# Fitting a nanobody to a strand edge of molybdopterin oxidoreductase

An exposed strand edge poses a double problem. Its backbone offers hydrogen bonds only to a closely aligned partner, and that partner must also accommodate the surrounding side chains. On this molybdopterin oxidoreductase from Eubacteriales, those include greasy valines and isoleucines alongside charged arginines.

The target sequence, possibly one domain of the protein: MDTRKLVCTVCPNSCGITVELNEKAEAVRVLGNKCPRGEAFARQEITCPVRVITSTALLRCEDGREALLPVRSSEAFALSKHARAMELLRHVTVRSPVRMGDIIIRNLLDTGVDLIASCDS

The starting nanobody: DVQLVESGGGLVQPGGSLRLSCAASGRSLSDYDMGWFRQAPGKEREFIGAITENGFVEYYAVSEKGRFTISRDNSKNTLYLQMNSLRPEDTAVYYCAATGNYLFPAETESAEYWGQGTLVTVSS

Predicted starting complex, target first:
Amino acid sequence: MDTRKLVCTVCPNSCGITVELNEKAEAVRVLGNKCPRGEAFARQEITCPVRVITSTALLRCEDGREALLPVRSSEAFALSKHARAMELLRHVTVRSPVRMGDIIIRNLLDTGVDLIASCDS
Amino acid sequence: DVQLVESGGGLVQPGGSLRLSCAASGRSLSDYDMGWFRQAPGKEREFIGAITENGFVEYYAVSEKGRFTISRDNSKNTLYLQMNSLRPEDTAVYYCAATGNYLFPAETESAEYWGQGTLVTVSS
């Protein structure tokens, strides 16, 4: 019986959660969560962790100057895809002006999640 | 539907420049992301770059190193590729493509409409 320790991210309590695993690496018991959503989080984390990505994209201003534009994913998506998403960002140029929430990459890596601007620029 | 016709190809000396055009008919390009691809003899089709429907985001393959610039003029329903500092390795048939989905360094099958191509030959 293996165990995993996690910190729940679904509410402000940041519960410490212990997940007990069987020999097939399946969750058999979740301990320490203070709400039902903490159990759901823990079970998903064992199988398919998801996270919001935050990063930057190249911004080209009208005068030709280059700057960095803060970007983030619109929702959490599979952590296993984050390295590829970062590689795609290396090739992206965004033209100013930009408003917070503007879509930079639509349907990022076929996830249904967009990459969006995190601030005006 | 959308019909795409490339033009502007031809023979050019190394170090020269060409501007390719892609005229669209049937529908306005303002609803489509647009991209440029090329295929050299004996090679697989290669993505060059893309530009969103409103021109807001541009994406370029790293191998171009700033020599190529994509632009669009939605009022003329036309996509452009400015190619500078041309080399013999740039010899290929150049294709424009359009899709209602985002045309990122995605596989070629993600584009819905393709032109028939224009040949660019770089030789002294």
């Amino acid at each position: 019986m293996d165990t995993r320790k996690l910190v729940c991210t679904v509410c402000p309590n940041s519960c410490g959660i212990t997940v007990e695993l069987n020999e097939k690496a399946e969750a058999v018991r979740v301990l320490g969560n203070k709400c039902p959503r903490g159990e759901a989080f823990a079970r998903q984390e064992i199988t398919c962790p998801v996270r919001v990505i935050t990063s930057t994209a190249l911004l080209r201003c009208e005068d030709g100057r280059e700057a960095l534009l803060p970007v983030r994913s619109s929702e959490a998506f599979a952590l296993s895809k984050h390295a590829r998403a970062m590689e795609l960002l290396r090739h992206v140029t965004v033209r100013s002006p930009v408003r917070m929430g503007d879509i930079i990459i639509r349907n990022l890596l076929d996830t249904g999640v967009d990459l969006i601007a995190s601030c005006d620029s | 539907d959308v019909q795409l016709v490339e033009s502007g190809g031809g023979l050019v000396q190394p170090g020269g420049s060409l501007r390719l055009s892609c005229a669209a008919s049937g529908r306005s390009l303002s609803d489509y992301d647009m991209g440029w691809f090329r295929q050299a003899p004996g090679k697989e089709r290669e993505f060059i770059g893309a530009i969103t429907e409103n021109g807001f985001v541009e994406y370029y393959a790293v191998s171009e190193k700033g020599r190529f610039t994509i632009s669009r003029d939605n009022s003329k329903n036309t996509l452009y590729l400015q190619m500078n500092s041309l080399r013999p390795e740039d010899t290929a048939v150049y294709y424009c493509a359009a899709t209602g989905n985002y045309l990122f360094p995605a596989e070629t099958e993600s584009a819905e409409y393709w032109g028939q191509g224009t040949l660019v030959t770089v030789s002294s």

All structures and binding outcomes here are computed predictions, with no experimental measurement behind them.

At the start, binder residues F56, E58 and Y60, in and just after the CDR2 loop, pair backbone to backbone with the target's R95, T93 and H91. From CDR3, Y102 rests on target R106, and F104 on target V92 and I105. Each variant is made from, and compared with, the best design so far, called the parent.

## F56Y

Can the binder's F56 take a hydroxyl? F56Y is predicted to impair binding. The phenylalanine lies against target V94, V98 and D102, whereas the tyrosine variant cannot be placed with confidence. A polar tip may fit poorly in this largely nonpolar patch.

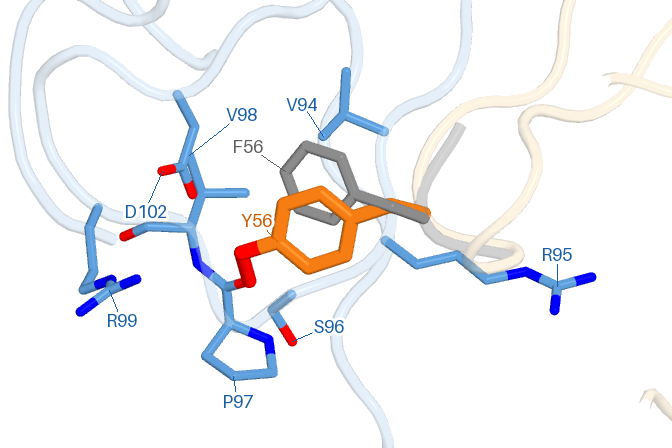
F56Y near target V94, R95, V98 and D102, with the old side chain gray, the new one orange and target residues blue. The close-ups each come from a single predicted structure, whose polar contacts are dashed; the discussion ignores those that don't recur across predictions.

## G55E

What about an acid at binder position 55, near target R95? The prediction for G55E is impaired binding. Glycine only grazes that arginine, and glutamate, although opposite to it in charge, leaves the complex without a reliable arrangement.

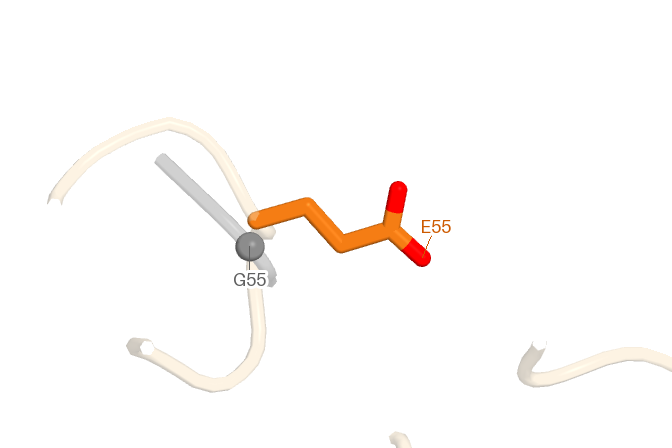
G55E, with no target residue close enough to be drawn.

## G55D

Does a shorter acid behave differently? G55D is also predicted to impair binding. Glycine's faint contact with target R95 again gives way to an uncertain placement, suggesting that glutamate's length is not the whole problem.

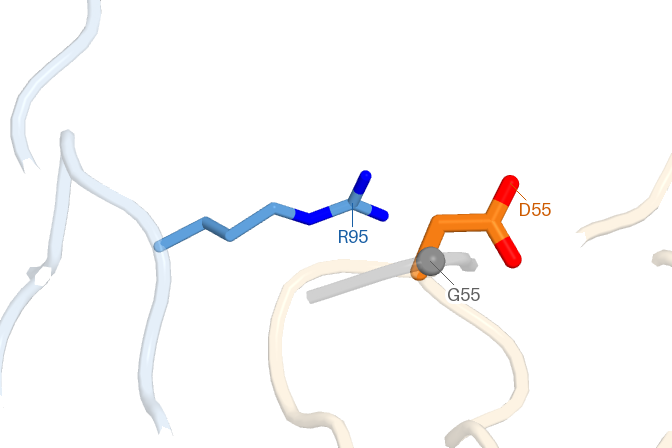
G55D beside target R95.

## E58N

Can a neutral amide replace the binder's E58? Binding is expected to suffer with E58N. Glutamate forms salt bridges with target R60 and R95 while its backbone bonds to T93, but the variant has no dependable docking. Asparagine probably lacks the reach and charge to hold those arginines.

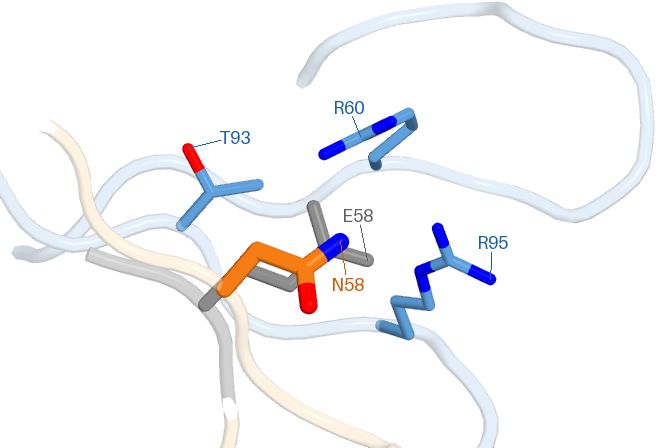
E58N laid onto the parent's pose, with target R60, T93 and R95.

## S110K

What does a positive charge do at position 110 in CDR3? S110K leaves predicted binding about the same. Neither serine nor lysine keeps steady contact with the target, and the starting design remains the parent.

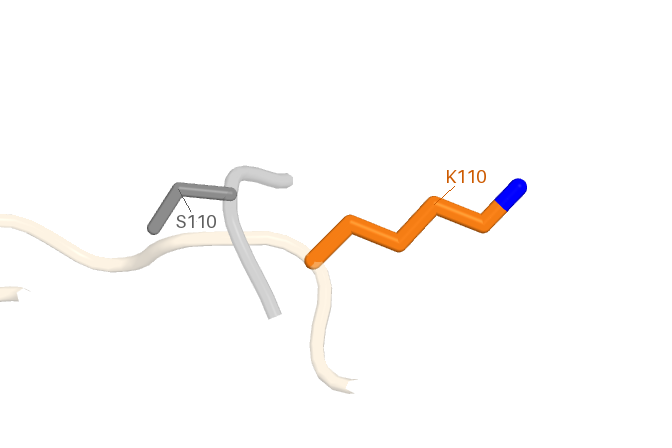
S110K, with no target residue near enough to show.

## G55Y

Would an aromatic ring suit binder position 55? G55Y is predicted to impair binding. Where glycine brushes target R95, tyrosine yields no convincing complex. With three replacements faring worse, the loop may need glycine's small size or unusual backbone freedom.

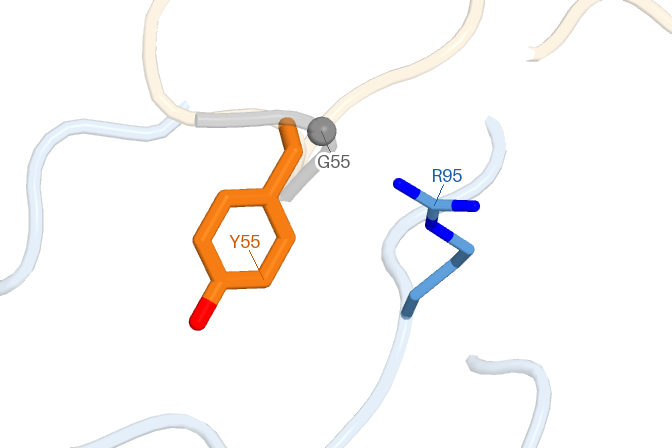
G55Y beside target R95.

## E53R

What happens if the charge on the binder's E53 is reversed? E53R is predicted to improve binding, and this variant becomes the parent. The salt bridge to target R106 disappears, and the new arginine finds no steady partner.

Elsewhere, binder Y59 loses its packing against target H91 but gains a hydrogen bond to the backbone of target I104. Binder V62 now leans on target R90, and binder K65 bonds to that residue's backbone. The benefit may therefore come indirectly, from a resettling of the interface.

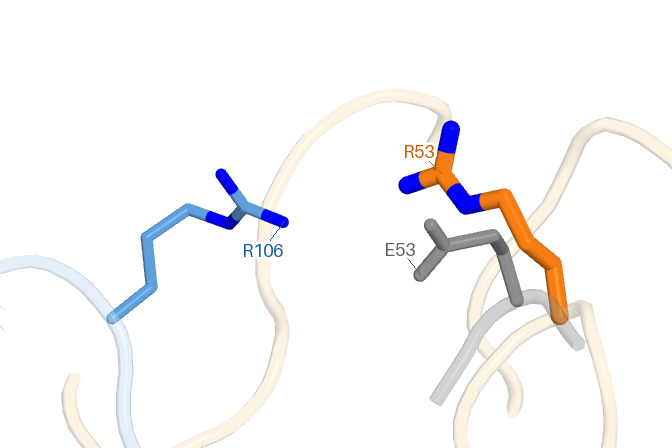
E53R with target R106.

## E58T

Can threonine, a good strand former, serve at binder position 58? E58T is predicted to impair binding severely. The parent's glutamate bonds to the backbone of target T93 and both packs and pairs its charge with R95. The variant has no trustworthy pose, perhaps because this parent relies on that hold on R95.

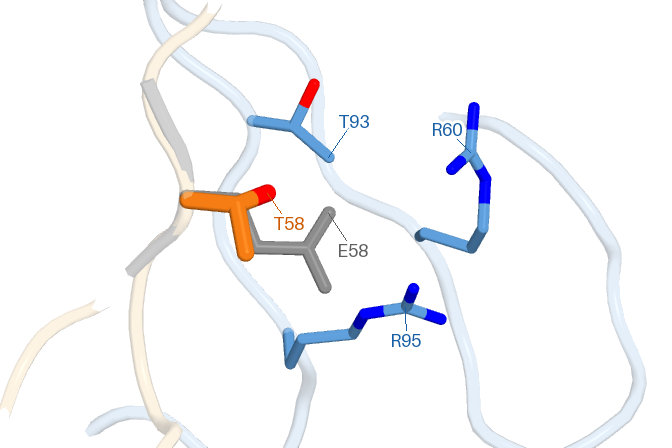
E58T laid onto the parent's pose, with target R60, T93 and R95.

## F56I

Does binder position 56 need a ring? F56I improves predicted binding and is carried forward. Isoleucine keeps the backbone bond to target R95 and the contact with V98, while giving up V94 and D102. An aliphatic group may sit more comfortably here, though the contacts alone do not explain the gain.

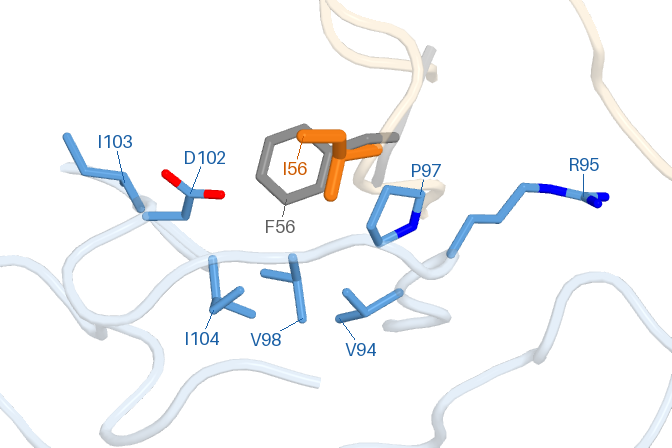
F56I among target V94, R95, V98 and D102.

## E58T

How does threonine fare with isoleucine at binder position 56? This time E58T has little effect on predicted binding, and the parent keeps E58. The backbone bond to target T93 survives, while the packing and salt bridge with R95 go. The cost of a mutation evidently can depend on its neighbors.

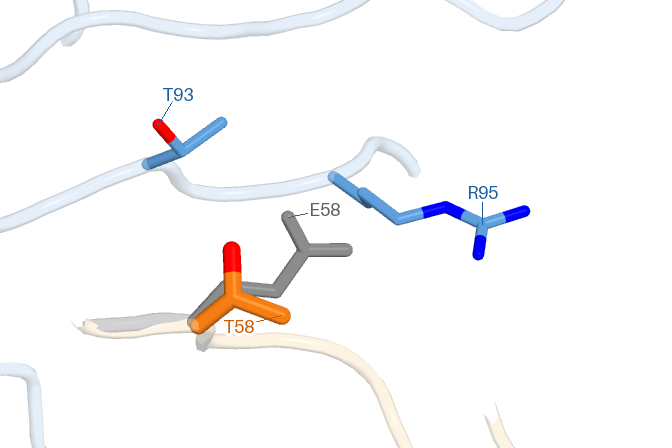
E58T with target T93 and R95.

## E58L and F104M

What if the binder takes leucine at 58 and methionine at 104? Together, E58L and F104M are predicted to impair binding greatly. In the parent, E58 pairs with target R95 and F104 nestles against target L88, H91 and I105. The variant cannot be docked reliably, and the damage cannot be assigned to either mutation alone.

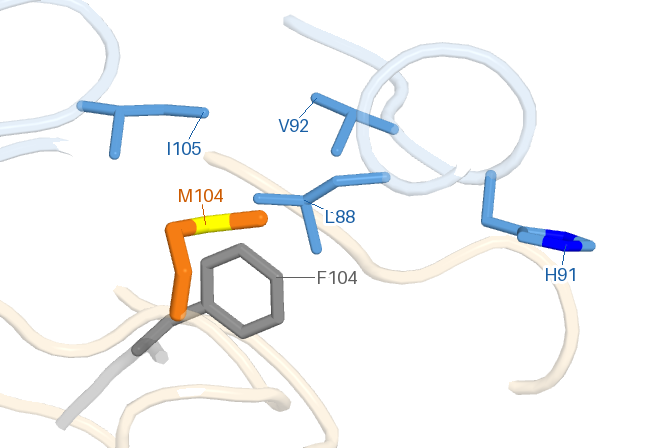
F104M near target L88, H91, V92 and I105.

## I56L and N101Y

How does the binder respond to leucine at 56 plus tyrosine at 101? I56L with N101Y is predicted to improve binding, and both enter the parent. Leucine regains target V94 and D102 while keeping V98 and the backbone bond to R95. Position 101 has no lasting target contact before or after. Leucine's packing is a plausible explanation, but no variant separates the two mutations.

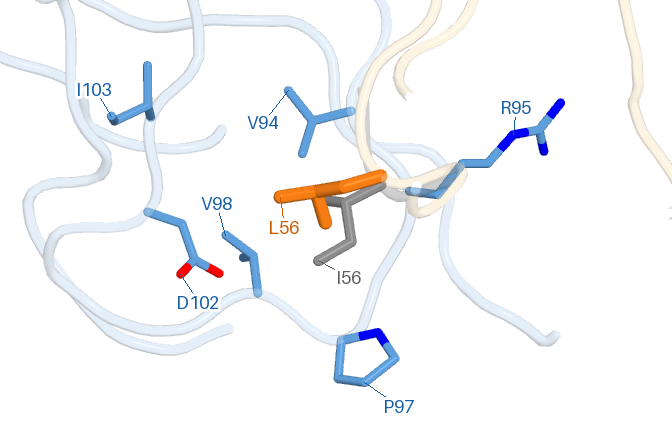
I56L among target V94, R95, V98 and D102.

## E58T

Is threonine tolerated alongside binder L56 and Y101? Here E58T impairs predicted binding. The backbone bond to target T93 persists, but the salt bridge to R95 is lost. That charge pair seems to matter to different degrees in different parents.

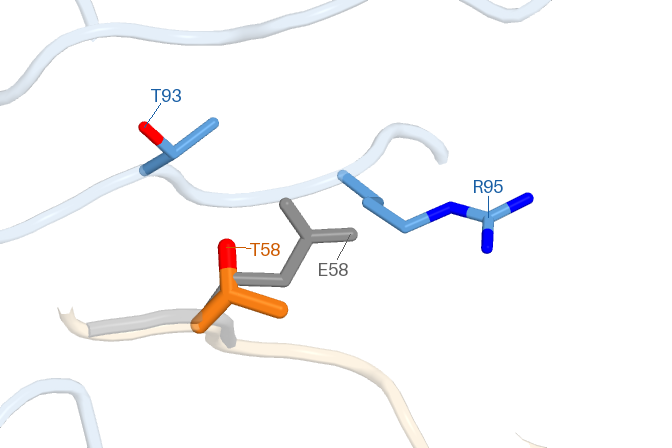
E58T beside target T93 and R95.

## L56Y

Can tyrosine stand in for the binder's L56? A large loss of binding is predicted for L56Y. Leucine covers target V94, V98 and D102, whereas the variant has no settled placement. Since phenylalanine docks here in earlier designs, the hydroxyl may matter as well as the bulk.

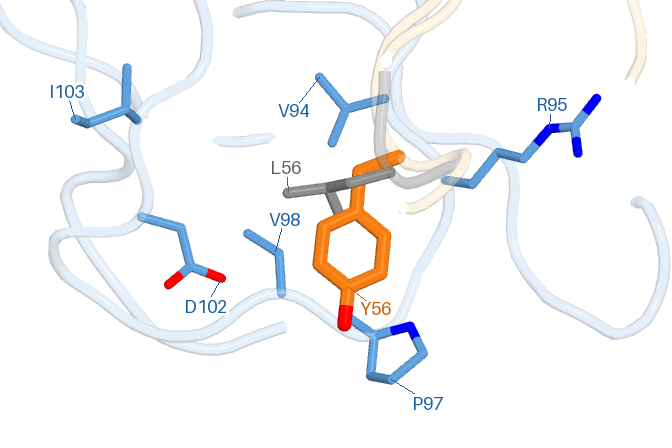
L56Y near target V94, R95, V98 and D102.

## F104H

Would a smaller, polar ring work at binder position 104? F104H is expected to impair binding. Phenylalanine presses against target L88, H91 and I105, while histidine merely skims L88, R106 and N107. Binder P105 picks up contact with target H91, apparently too little to replace the lost hydrophobic packing.

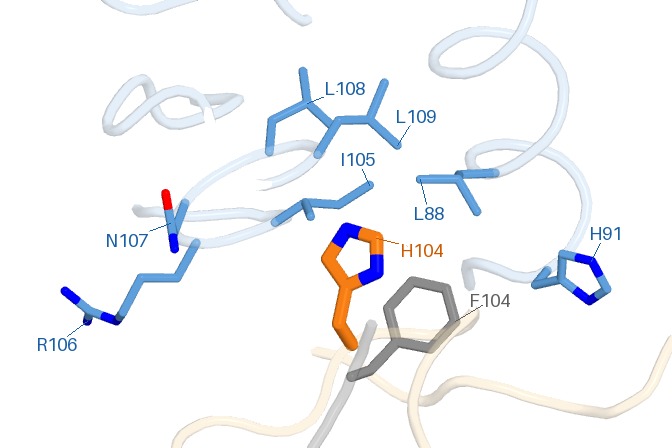
F104H with target L88, H91, I105, R106 and N107.

## V57L

Is there room for one more carbon at binder position 57? V57L is predicted to impair binding sharply. Valine sits against target I104, and with leucine no credible complex emerges. Valine's compact, beta-branched shape may suit both the space and the extended backbone.

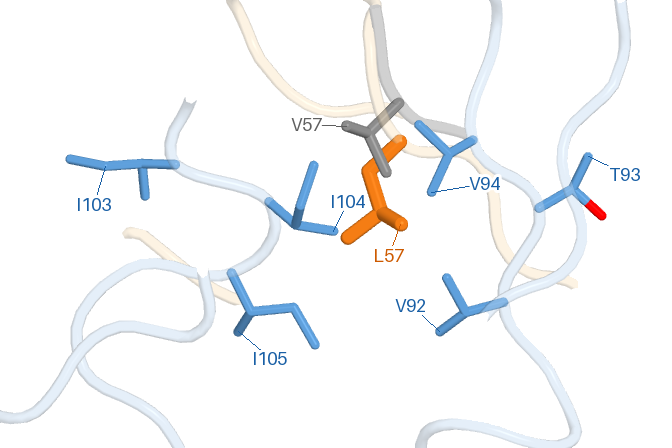
V57L near target V92, V94, I104 and I105.

## E58W and Y102Q

What follows when the binder gains a ring at 58 and loses one at 102? Predicted binding falls steeply with E58W and Y102Q. The parent's E58 bridges to target R95, and its Y102 both packs against and hydrogen-bonds to target R106. The variant lacks a reliable pose, and either change could be responsible.

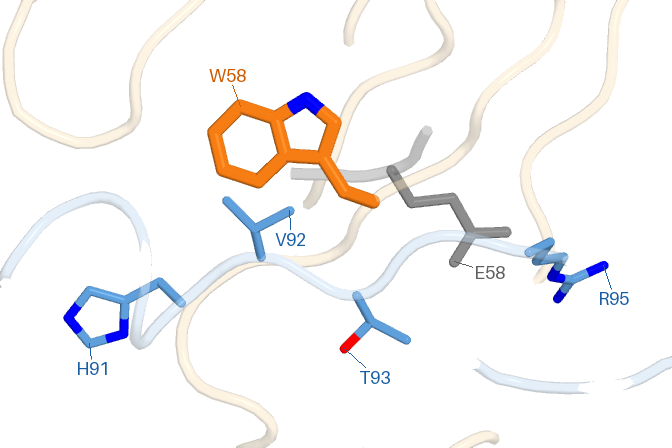
E58W near target H91, V92, T93 and R95.

## L56Y and F104H

Do tyrosine at 56 and histidine at 104 behave differently when combined in the binder? L56Y with F104H is predicted to impair binding heavily. The pair alters the side chains covering target V94 and V98 and target L88, H91 and I105, and the placement becomes uncertain. Each is unfavorable alone, and there is no sign of compensation.

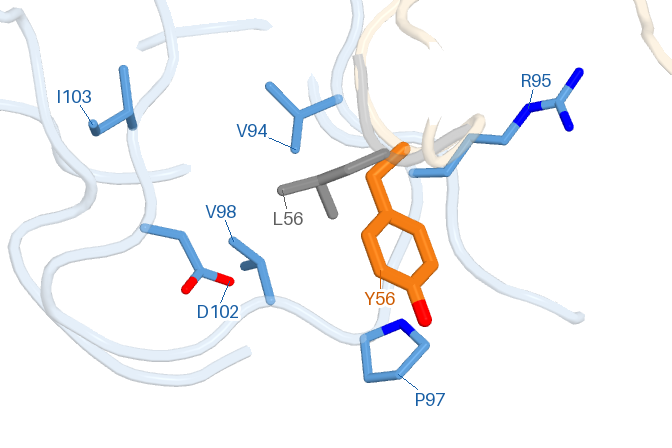
L56Y with target V94, R95, V98 and D102.

## What this target wants from a binder

The best design carries E53R, F56L and N101Y: DVQLVESGGGLVQPGGSLRLSCAASGRSLSDYDMGWFRQAPGKEREFIGAITRNGLVEYYAVSEKGRFTISRDNSKNTLYLQMNSLRPEDTAVYYCAATGYYLFPAETESAEYWGQGTLVTVSS

It is predicted to bind far better than the starting nanobody, with moderate confidence in the modelled interface.

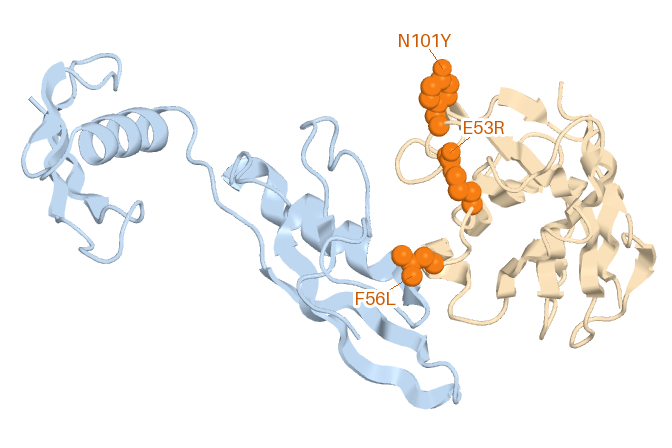
The final complex, with the target pale blue, the binder pale orange and side chains that differ from the start as orange spheres.

The predictions favor a binder whose positions 56, 58 and 60 pair with the backbone of target R95, T93 and H91. Along that stretch they prefer an aliphatic residue at 56, valine at 57 against target I104, and glutamate at 58 to meet target R95. Binder Y59 and V62 extend the contact over target V92, H91 and R90, though neither is varied here.

In CDR3, the favored design places phenylalanine at 104 against target L88, H91 and I105, and tyrosine at 102 against target R106, although 102 is never changed alone. Back in CDR2, arginine is preferred to glutamate at 53 despite having no steady contact.

The predictions argue against replacing the binder's G55, or using tyrosine at 56, leucine at 57 or histidine at 104. Giving up the acid at 58 is neutral at best.